The target was a VRR-NUC domain-containing protein from Sphingomonadaceae, possibly a single domain of it. Its site was a mainly helical surface, with acidic, hydrophobic and basic side chains, bordered by strands.

Target sequence: MAELEAEIEDDVVAWAVLRGWLVRKMVYPGRRGCPDRWFFKAGRLVIIEFKRAITGRLSGNQGRERKRFAEAGWTVHVVDDRDTACMLLEGKPYVRD

Starting nanobody, numbered sequentially along the chain: QVQLVESGGGSVQAGGSLRLSCAASGTISSNFYLGWFRQAPGKEREGVAALSVRRGTTYYADSVKGRFTVSLDNAKNTVYLQMNSLKPEDTALYYCAAFDINAPYGPIGEILWYWGQGTQVTVSA

The predicted pose of the binder on its target:
């Protein structure tokens, strides 16, 4: 379960790094719910939360923060597959080698 | 701490092949990715290929997929880039890199990077 989520995240981050994305793993000091990965390239910012599960306490904190971001005009994308993430970043599906 | 030394660059005609080698010394955690980046004159450095040390998964830029193959010899701590069907557009200084996308700390969220000095590949028409 956690293994599959980590594999998806690892693949997308490596894929993005090769394509010139500046990738940051973000945390808040002393607060929960920070969106996990922030992708920067050519003036674009794409914020992705890699999740498999929709329920649970961590989803609640992240769900609330995602709502606050949306109210501020920023989408935090919740993604559970490689194709969706790669479409968000480059407009192309993930192609496994 | 990781040190990287590239070799195998040279000149070749279009359609030819070259194999680059990158010898890694020091401790390489299973969390590292080992890969190749390149920079042509007047252009930004771009990613070419990478390999996850833990999983053996390979990743390629679209422009080289099907032509280049990255591989790792664990016994020699050496990563290779086999470059086939070379084109003049592949002409660049090729860098070996080691990076850890899950490094626990550095400046917030920063990927830990180690770079080689580069090896020149020149492909003539």
């Amino acid at each position: 379960m956690a293994e599959l989520e980590a594999e998806i995240e690892d693949d997308v981050v490596a894929w993005a790094v090769l394509r010139g994305w500046l990738v940051r793993k973000m945390v808040y000091p002393g607060r929960r719910g920070c969106p996990d990965r922030w992708f920067f390239k050519a003036g674009r910012l794409v914020i992705i939360e890699f999740k498999r599960a929709i329920t649970g306490r961590l989803s609640g904190n992240q769900g609330r923060e995602r709502k606050r971001f949306a109210e501020a005009g920023w989408t935090v994308h919740v993604v559970d597959d490689r194709d969706t993430a790669c479409m968000l970043l480059e407009g192309k599906p993930y192609v496994r080698d | 701490q990781v040190q990287l030394v590239e070799s195998g660059g040279g000149s070749v005609q279009a359609g030819g092949s070259l194999r680059l080698s990158c010898a890694a010394s020091g401790t390489i955690s299973s969390n590292f990715y080992l890969g190749w980046f390149r920079q042509a004159p007047g252009k930004e450095r771009e990613g070419v290929a990478a390999l996850s040390v833990r999983r053996g998964t390979t990743y390629y830029a679209d422009s080289v997929k099907g032509r280049f193959t990255v591989s790792l010899d664990n016994a020699k701590n050496t990563v290779y880039l086999q470059m086939n069907s070379l084109k003049p557009e592949d002409t660049a200084l090729y860098y070996c890199a080691a990076f850890d996308i899950n490094a626990p700390y550095g400046p917030i969220g920063e990927i830990l990077w180690y770079w080689g000095q580069g090896t020149q590949v020149t492909v003539s028409a």

The helical part of the site included the target's acidic Glu7, Asp10 and Asp11, its hydrophobic Val13, Ala14, Trp15, Val17 and Leu18, and Arg19 and Arg82. The strands contributed Lys25 and Arg37. All structures and binding outcomes here are computed predictions, not measurements. Each design added edits to the baseline, the best binder up to that point.

The first design combined Arg55 to Lys and Tyr59 to Phe in CDR2 with Tyr105 to Arg in CDR3. The predicted outcome was essentially no change in affinity. Lys55 kept the salt bridge to the target's Asp11 and added one to Glu3, but lay near the like-charged Arg82. Without a hydroxyl, Phe59 gave up its hydrogen bond to Asp11, which the binder's Tyr33 now engaged. Position 105 made no lasting contact either way.

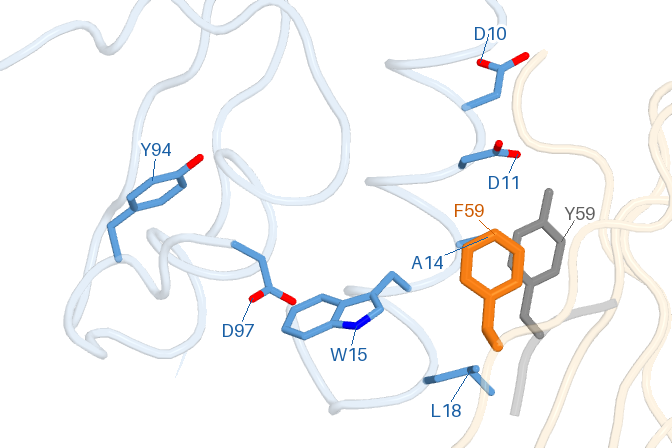
Tyr59 to Phe near the target's Asp11, Ala14 and Trp15, with the old side chain gray, the new one orange and target residues blue. Dashes in these pictures mark polar contacts in a single prediction; some don't hold up in repeat predictions, and the text doesn't count them.

Introducing only Arg55 to Lys and Tyr59 to Phe left predicted affinity about the same. Lys55 held the target's Asp11 but left Glu7, while Phe59 traded its hydrogen bond for added contact with Trp15 and Arg82. These gains and losses may have cancelled, and the starting nanobody remained the baseline.

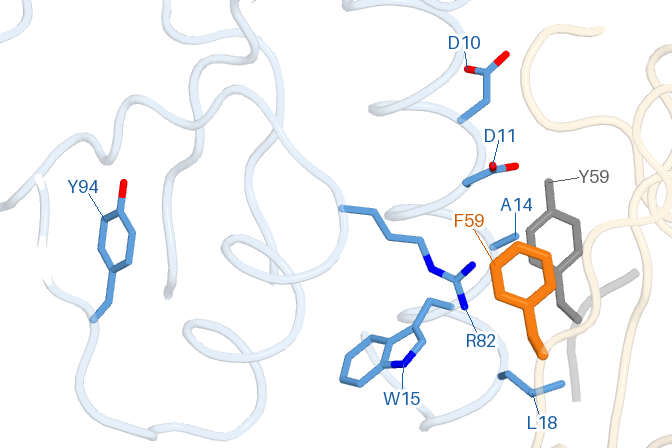
Tyr59 to Phe beside the target's Asp11, Ala14, Trp15 and Arg82.

Together, Leu34 to Ile in CDR1 and Asn102 to Ser and Pro107 to Gly in CDR3 were a large setback for predicted binding. No reliable complex emerged. Only Asn102 had made a steady contact, a hydrogen bond to the target's Arg37. Serine may have been too short for it, though the other edits could have altered loop shape.

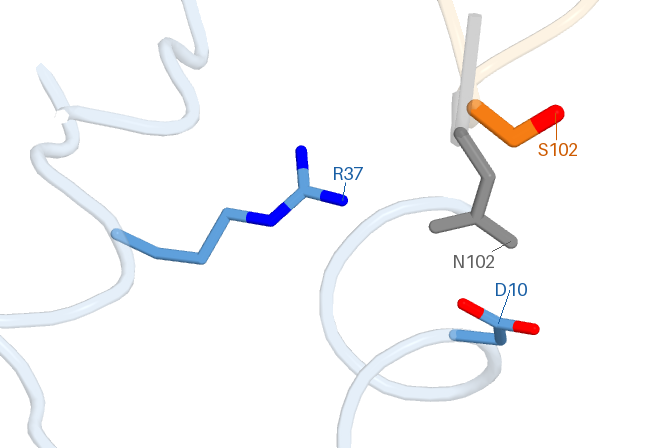
Asn102 to Ser with the target's Asp10 and Arg37.

Next came Tyr33 to Trp in CDR1, with Ile101 to Val and Gly109 to Asn in CDR3. The prediction was a gain of affinity, and this became the baseline. The larger ring of Trp33 extended its contact from the target's Ala14 to Asp11. Val101 preserved isoleucine's contacts with Asp10 and Val13 and the backbone hydrogen bond to Arg37. Asn109 lost glycine's backbone bond to Lys25 and only grazed the target. Broader aromatic contact may have helped, but no edit was isolated.

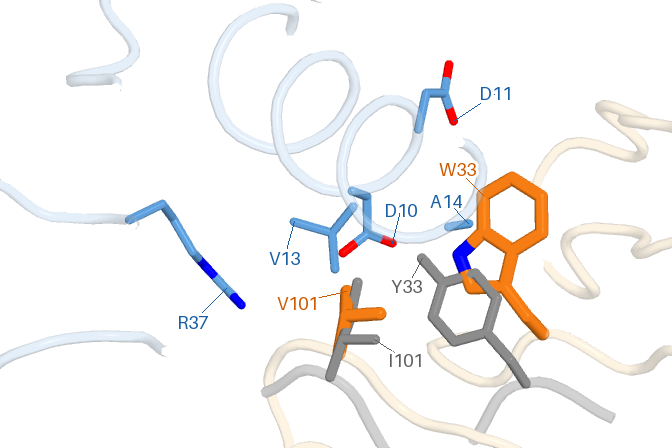
Ile101 to Val and Tyr33 to Trp against the target's Asp10, Asp11, Val13, Ala14 and Arg37.

Introducing Trp33 to Tyr, Arg55 to Tyr and Tyr105 to Gly sharply decreased predicted affinity, leaving no trustworthy placement for the binder. Tyr33 had been tolerated before, and Tyr105 had no steady partner. That made position 55 the likeliest cause, since a neutral ring could not replace arginine's salt bridges to the target's Asp10 and Asp11.

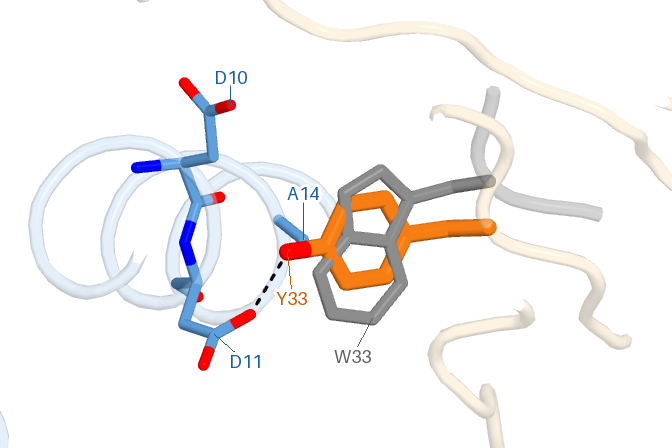
Trp33 to Tyr beside the target's Asp10, Asp11 and Ala14.

The combination of Arg55 to Lys, Tyr59 to Phe and Asn109 to Gly was a predicted improvement, and became the baseline. Lys55 paired with the target's Glu7 as well as Asp10 and Asp11, Phe59 added contact with Arg82, and Gly109 recovered its backbone bond to Lys25. The same CDR2 edits had been neutral earlier, so the gain may have come from restoring glycine, or from their new setting alongside Trp33 and Val101.

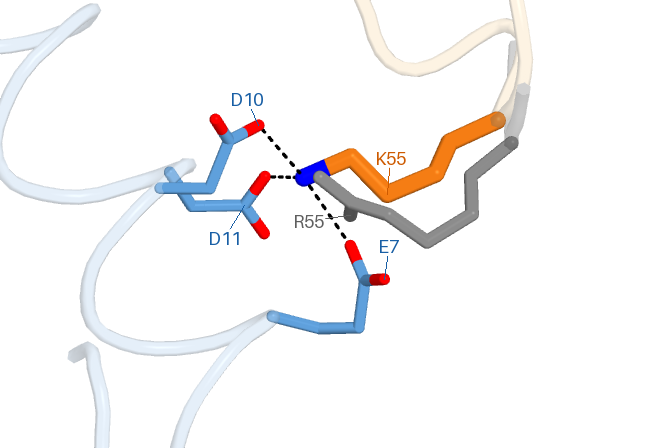
Arg55 to Lys among the target's Glu7, Asp10 and Asp11.

The seventh design carried Trp33 to Tyr, Pro104 to Arg and Tyr105 to Arg. The predicted outcome was a loss of affinity. Tyr33 hydrogen-bonded well to the target's Asp10 and Asp11, but Arg104 brought positive charge close to Lys25, and Arg105 found no partner. In CDR2, Arg54 lost its salt bridge to Asp10 and Lys55 lost Glu7. Repulsion and weaker charge pairing could both have contributed.

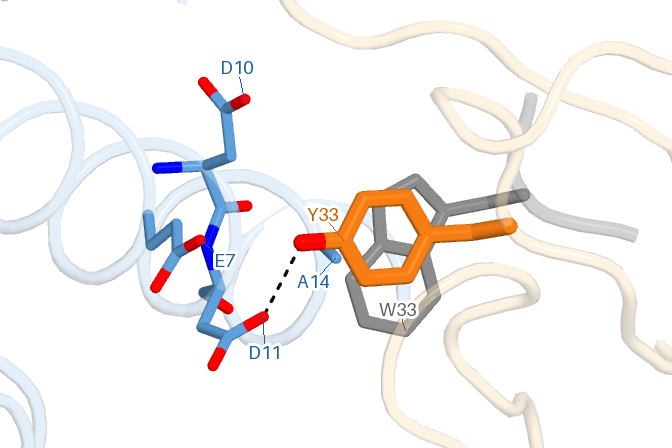
Trp33 to Tyr with the target's Glu7, Asp10, Asp11 and Ala14.

Introducing Arg54 to Glu, Phe59 to Tyr and Asn102 to Arg lowered predicted affinity. Arg54 had formed salt bridges with the target's Glu7 and Asp10, whereas Glu54 made no lasting contact, as one would expect of an acid facing acids. Tyr59 lost touch with Arg82. Arg102 exchanged the hydrogen bond to Arg37 for a salt bridge to Asp10, but the binder's Trp33 lost its hold on that aspartate.

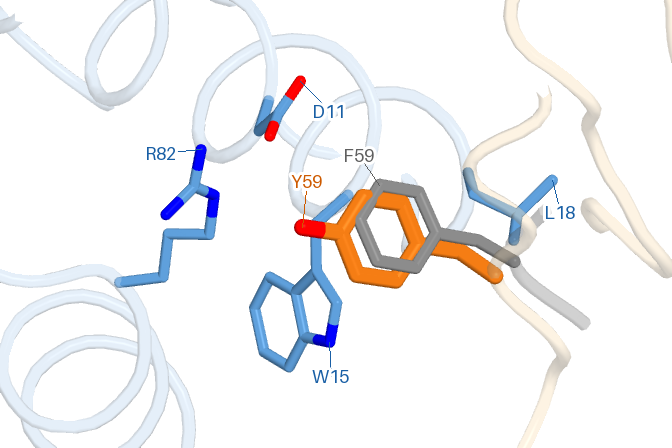
Phe59 to Tyr near the target's Asp11, Trp15, Leu18 and Arg82.

Made together, Arg54 to Gln, Phe99 to Leu and Gly109 to Ser were a severe setback for predicted binding, with no convincing docked arrangement. The edits removed a charge facing the target's Glu7 and Asp10, an aromatic ring resting on Ala14, and the glycine bonded to Lys25. Their shares of the loss could not be separated.

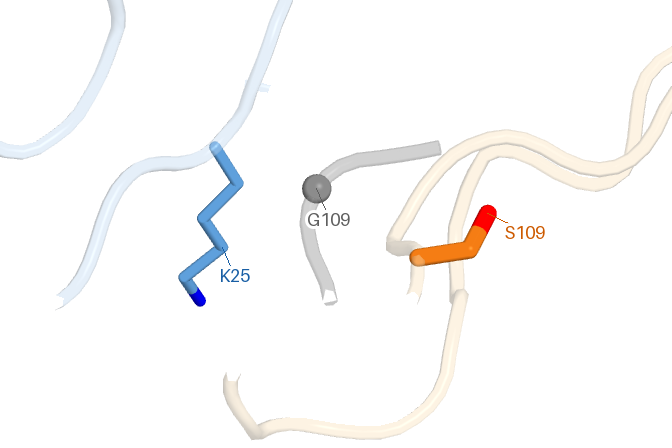
Gly109 to Ser beside the target's Lys25.

The tenth design restored starting residues through Lys55 to Arg, Phe59 to Tyr and Val101 to Ile. Affinity was predicted to fall. Arg55 lacked lysine's salt bridge to the target's Glu7 and sat near Arg82, while Tyr59 lost its contact with Arg82. Ile101 reached Ala14 but gave up the backbone bond to Arg37. As a set, the smaller residues appeared to fit better.

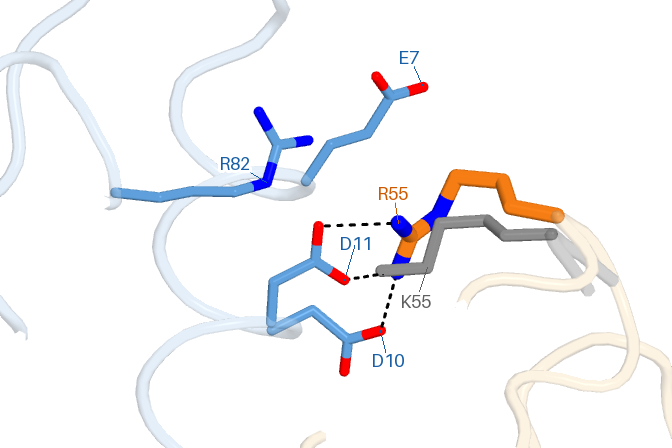
Lys55 to Arg among the target's Glu7, Asp10, Asp11 and Arg82.

Introducing Thr57 to Trp in CDR2 with Asn102 to Asp greatly decreased predicted affinity. Thr57 had only brushed the target's Asp11 and Arg82. Trp57 lay against Asp11 and Arg96, but the binder shifted and its Trp33 lost contact with Asp10 and Asp11. Asp102 replaced the hydrogen bond to Arg37 with a negative charge near Asp10. Crowding between the two tryptophans was one possible explanation, and repulsion another.

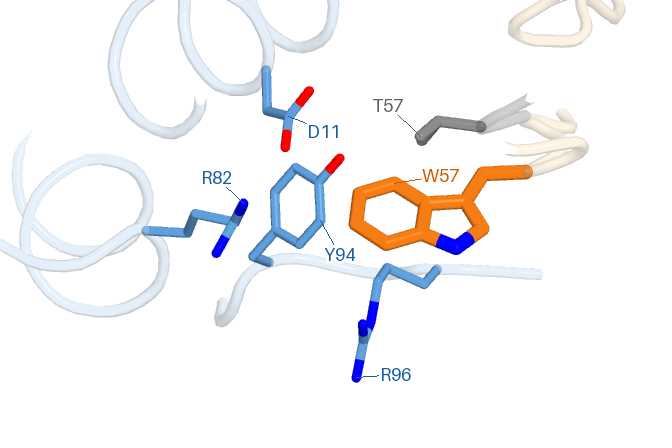
Thr57 to Trp with the target's Asp11, Arg82, Tyr94 and Arg96.

Pairing Trp33 to Tyr with Thr57 to Trp was an improvement for predicted binding, and gave a new baseline. This time Trp57 covered the target's Asp11, Trp15 and Arg82. Tyr33 kept tryptophan's contacts with Asp10, Asp11 and Ala14, and hydrogen-bonded to the backbone of both aspartates and to the Asp11 side chain. The gain came despite Arg54 and Lys55 losing their salt bridges to Asp10. Each edit had appeared in weaker designs, suggesting that they suited each other, perhaps because the smaller ring at 33 left room for the larger one at 57.

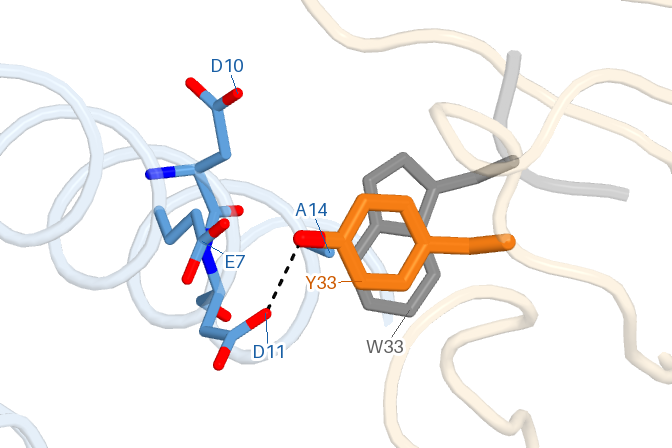
Trp33 to Tyr against the target's Glu7, Asp10, Asp11 and Ala14.

The thirteenth design altered CDR3 with Asn102 to Asp, Tyr105 to Arg and Pro107 to Gly. The predicted outcome was no appreciable change. Asn102 had been hydrogen-bonding to the target's Asp10 in this baseline, and Asp102 put a like charge there instead. Arg105 formed a salt bridge to Asp10 and Gly107 a backbone bond to Lys25, possibly compensating.

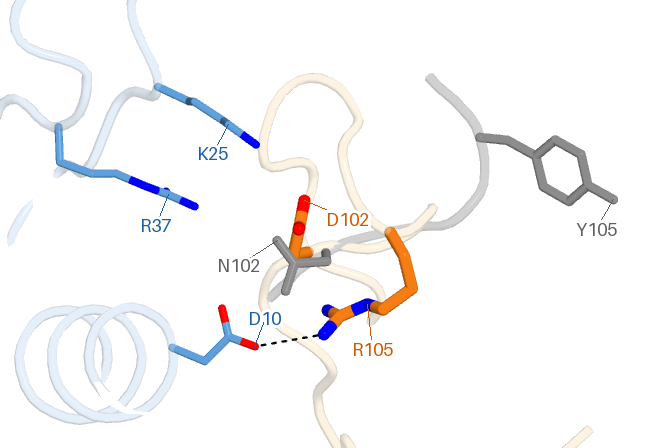
Asn102 to Asp and Tyr105 to Arg near the target's Asp10, Lys25 and Arg37.

Introducing Asn102 to Asp, Pro104 to Arg and Tyr105 to Arg left predicted affinity roughly unchanged. Asp102 again lay near the target's Asp10, but now also paired with Lys25 and Arg37. Neither new arginine made steady contact. Aspartate was thus tolerable at this boundary between opposite charges, and was unlikely to explain the eleventh design's loss by itself.

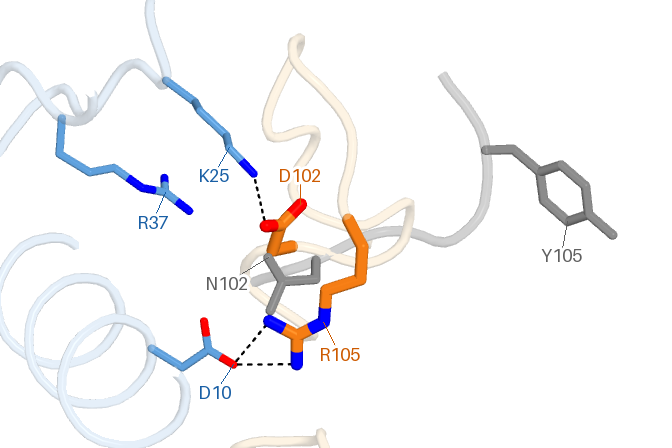
Asn102 to Asp and Tyr105 to Arg with the target's Asp10, Lys25 and Arg37.

Combined, Tyr33 to His and Phe99 to Lys were a major setback for predicted binding, and the modelled complex became unreliable. Both original rings had rested on the target's Ala14. Histidine probably could not match tyrosine's reach to Asp10 and Asp11, while lysine would bring charge onto a nonpolar patch. Either could have been responsible.

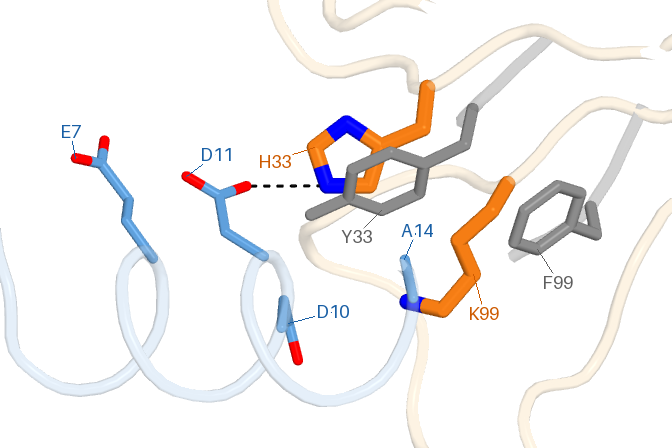
Tyr33 to His and Phe99 to Lys with the target's Glu7, Asp10, Asp11 and Ala14.

Another design combined Ser52 to Arg in CDR2 with Lys55 to Arg and Val101 to Tyr. The prediction was a large loss of affinity, without a credible binding geometry. Ser52 had just skimmed the target's Asp11, and Val101 had nestled against Asp10, Val13 and Ala14. Arg55 had supported binding in earlier models, so excess bulk at 52 or 101 seemed the likelier cause.

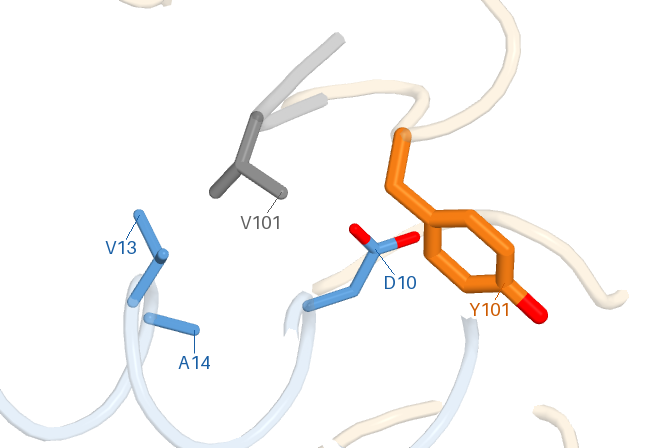
Val101 to Tyr, laid onto the earlier design's pose, with the target's Asp10, Val13 and Ala14.

Introducing Tyr105 to Arg and Pro107 to Gly made little difference to predicted affinity. Arg105 had no steady partner, Gly107 only grazed the target's Lys25, and the binder's Asn102 lost its hydrogen bond to Asp10. This stretch of CDR3 seemed to contribute little directly.

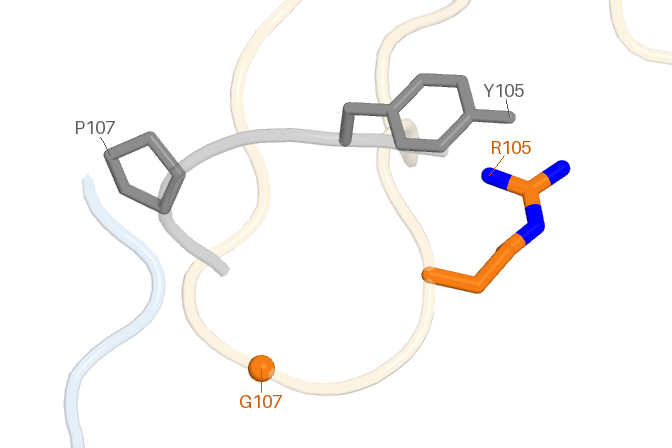
Pro107 to Gly and Tyr105 to Arg, with the old binder laid onto the new pose and no target residue close enough to draw.

The twelfth design was the best overall, with a confidently modelled interface and predicted binding far better than at the start. Its net edits were Arg55 to Lys, Thr57 to Trp, Tyr59 to Phe and Ile101 to Val.

Final sequence: QVQLVESGGGSVQAGGSLRLSCAASGTISSNFYLGWFRQAPGKEREGVAALSVRKGWTFYADSVKGRFTVSLDNAKNTVYLQMNSLKPEDTALYYCAAFDVNAPYGPIGEILWYWGQGTQVTVSA

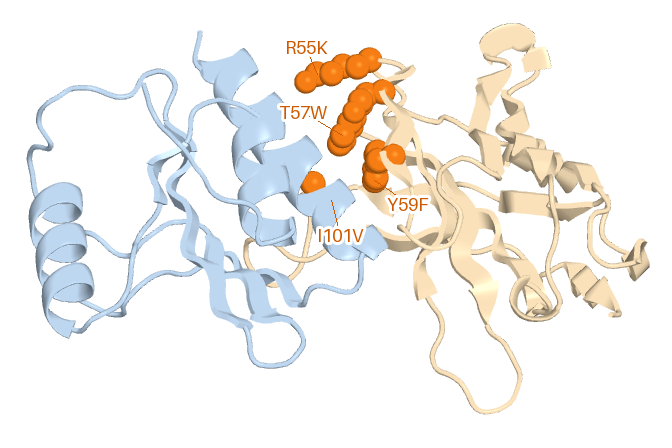
The final complex, with the target pale blue, the binder pale orange and side chains that differ from the start as orange spheres.

Taken together, the predictions favored positive charge at binder positions 54 and 55, facing the target's Glu7 and Asp11, and aromatic rings along the helix. Tyr33 supplied hydrogen bonds at Asp10 and Asp11, Trp57 and Phe59 covered Trp15, and Phe99 and a compact Val101 met Ala14. Framework Phe37 against Leu18, Trp113 against Val17 and Asp62 paired with Arg19 persisted from the start without being tested. Glycine was the preferred residue at 109, while 102, 105 and 107 accepted some changes without benefit.

The predictions disfavored designs that removed the charge at 54 or 55, replaced Phe99, added bulk at 52 and 101, or put tryptophan at both 33 and 57. Because these edits came in groups, each warning is an inference. The best modelled fit came from choosing the aromatic residues as a set while keeping basic side chains over the target's acidic patch.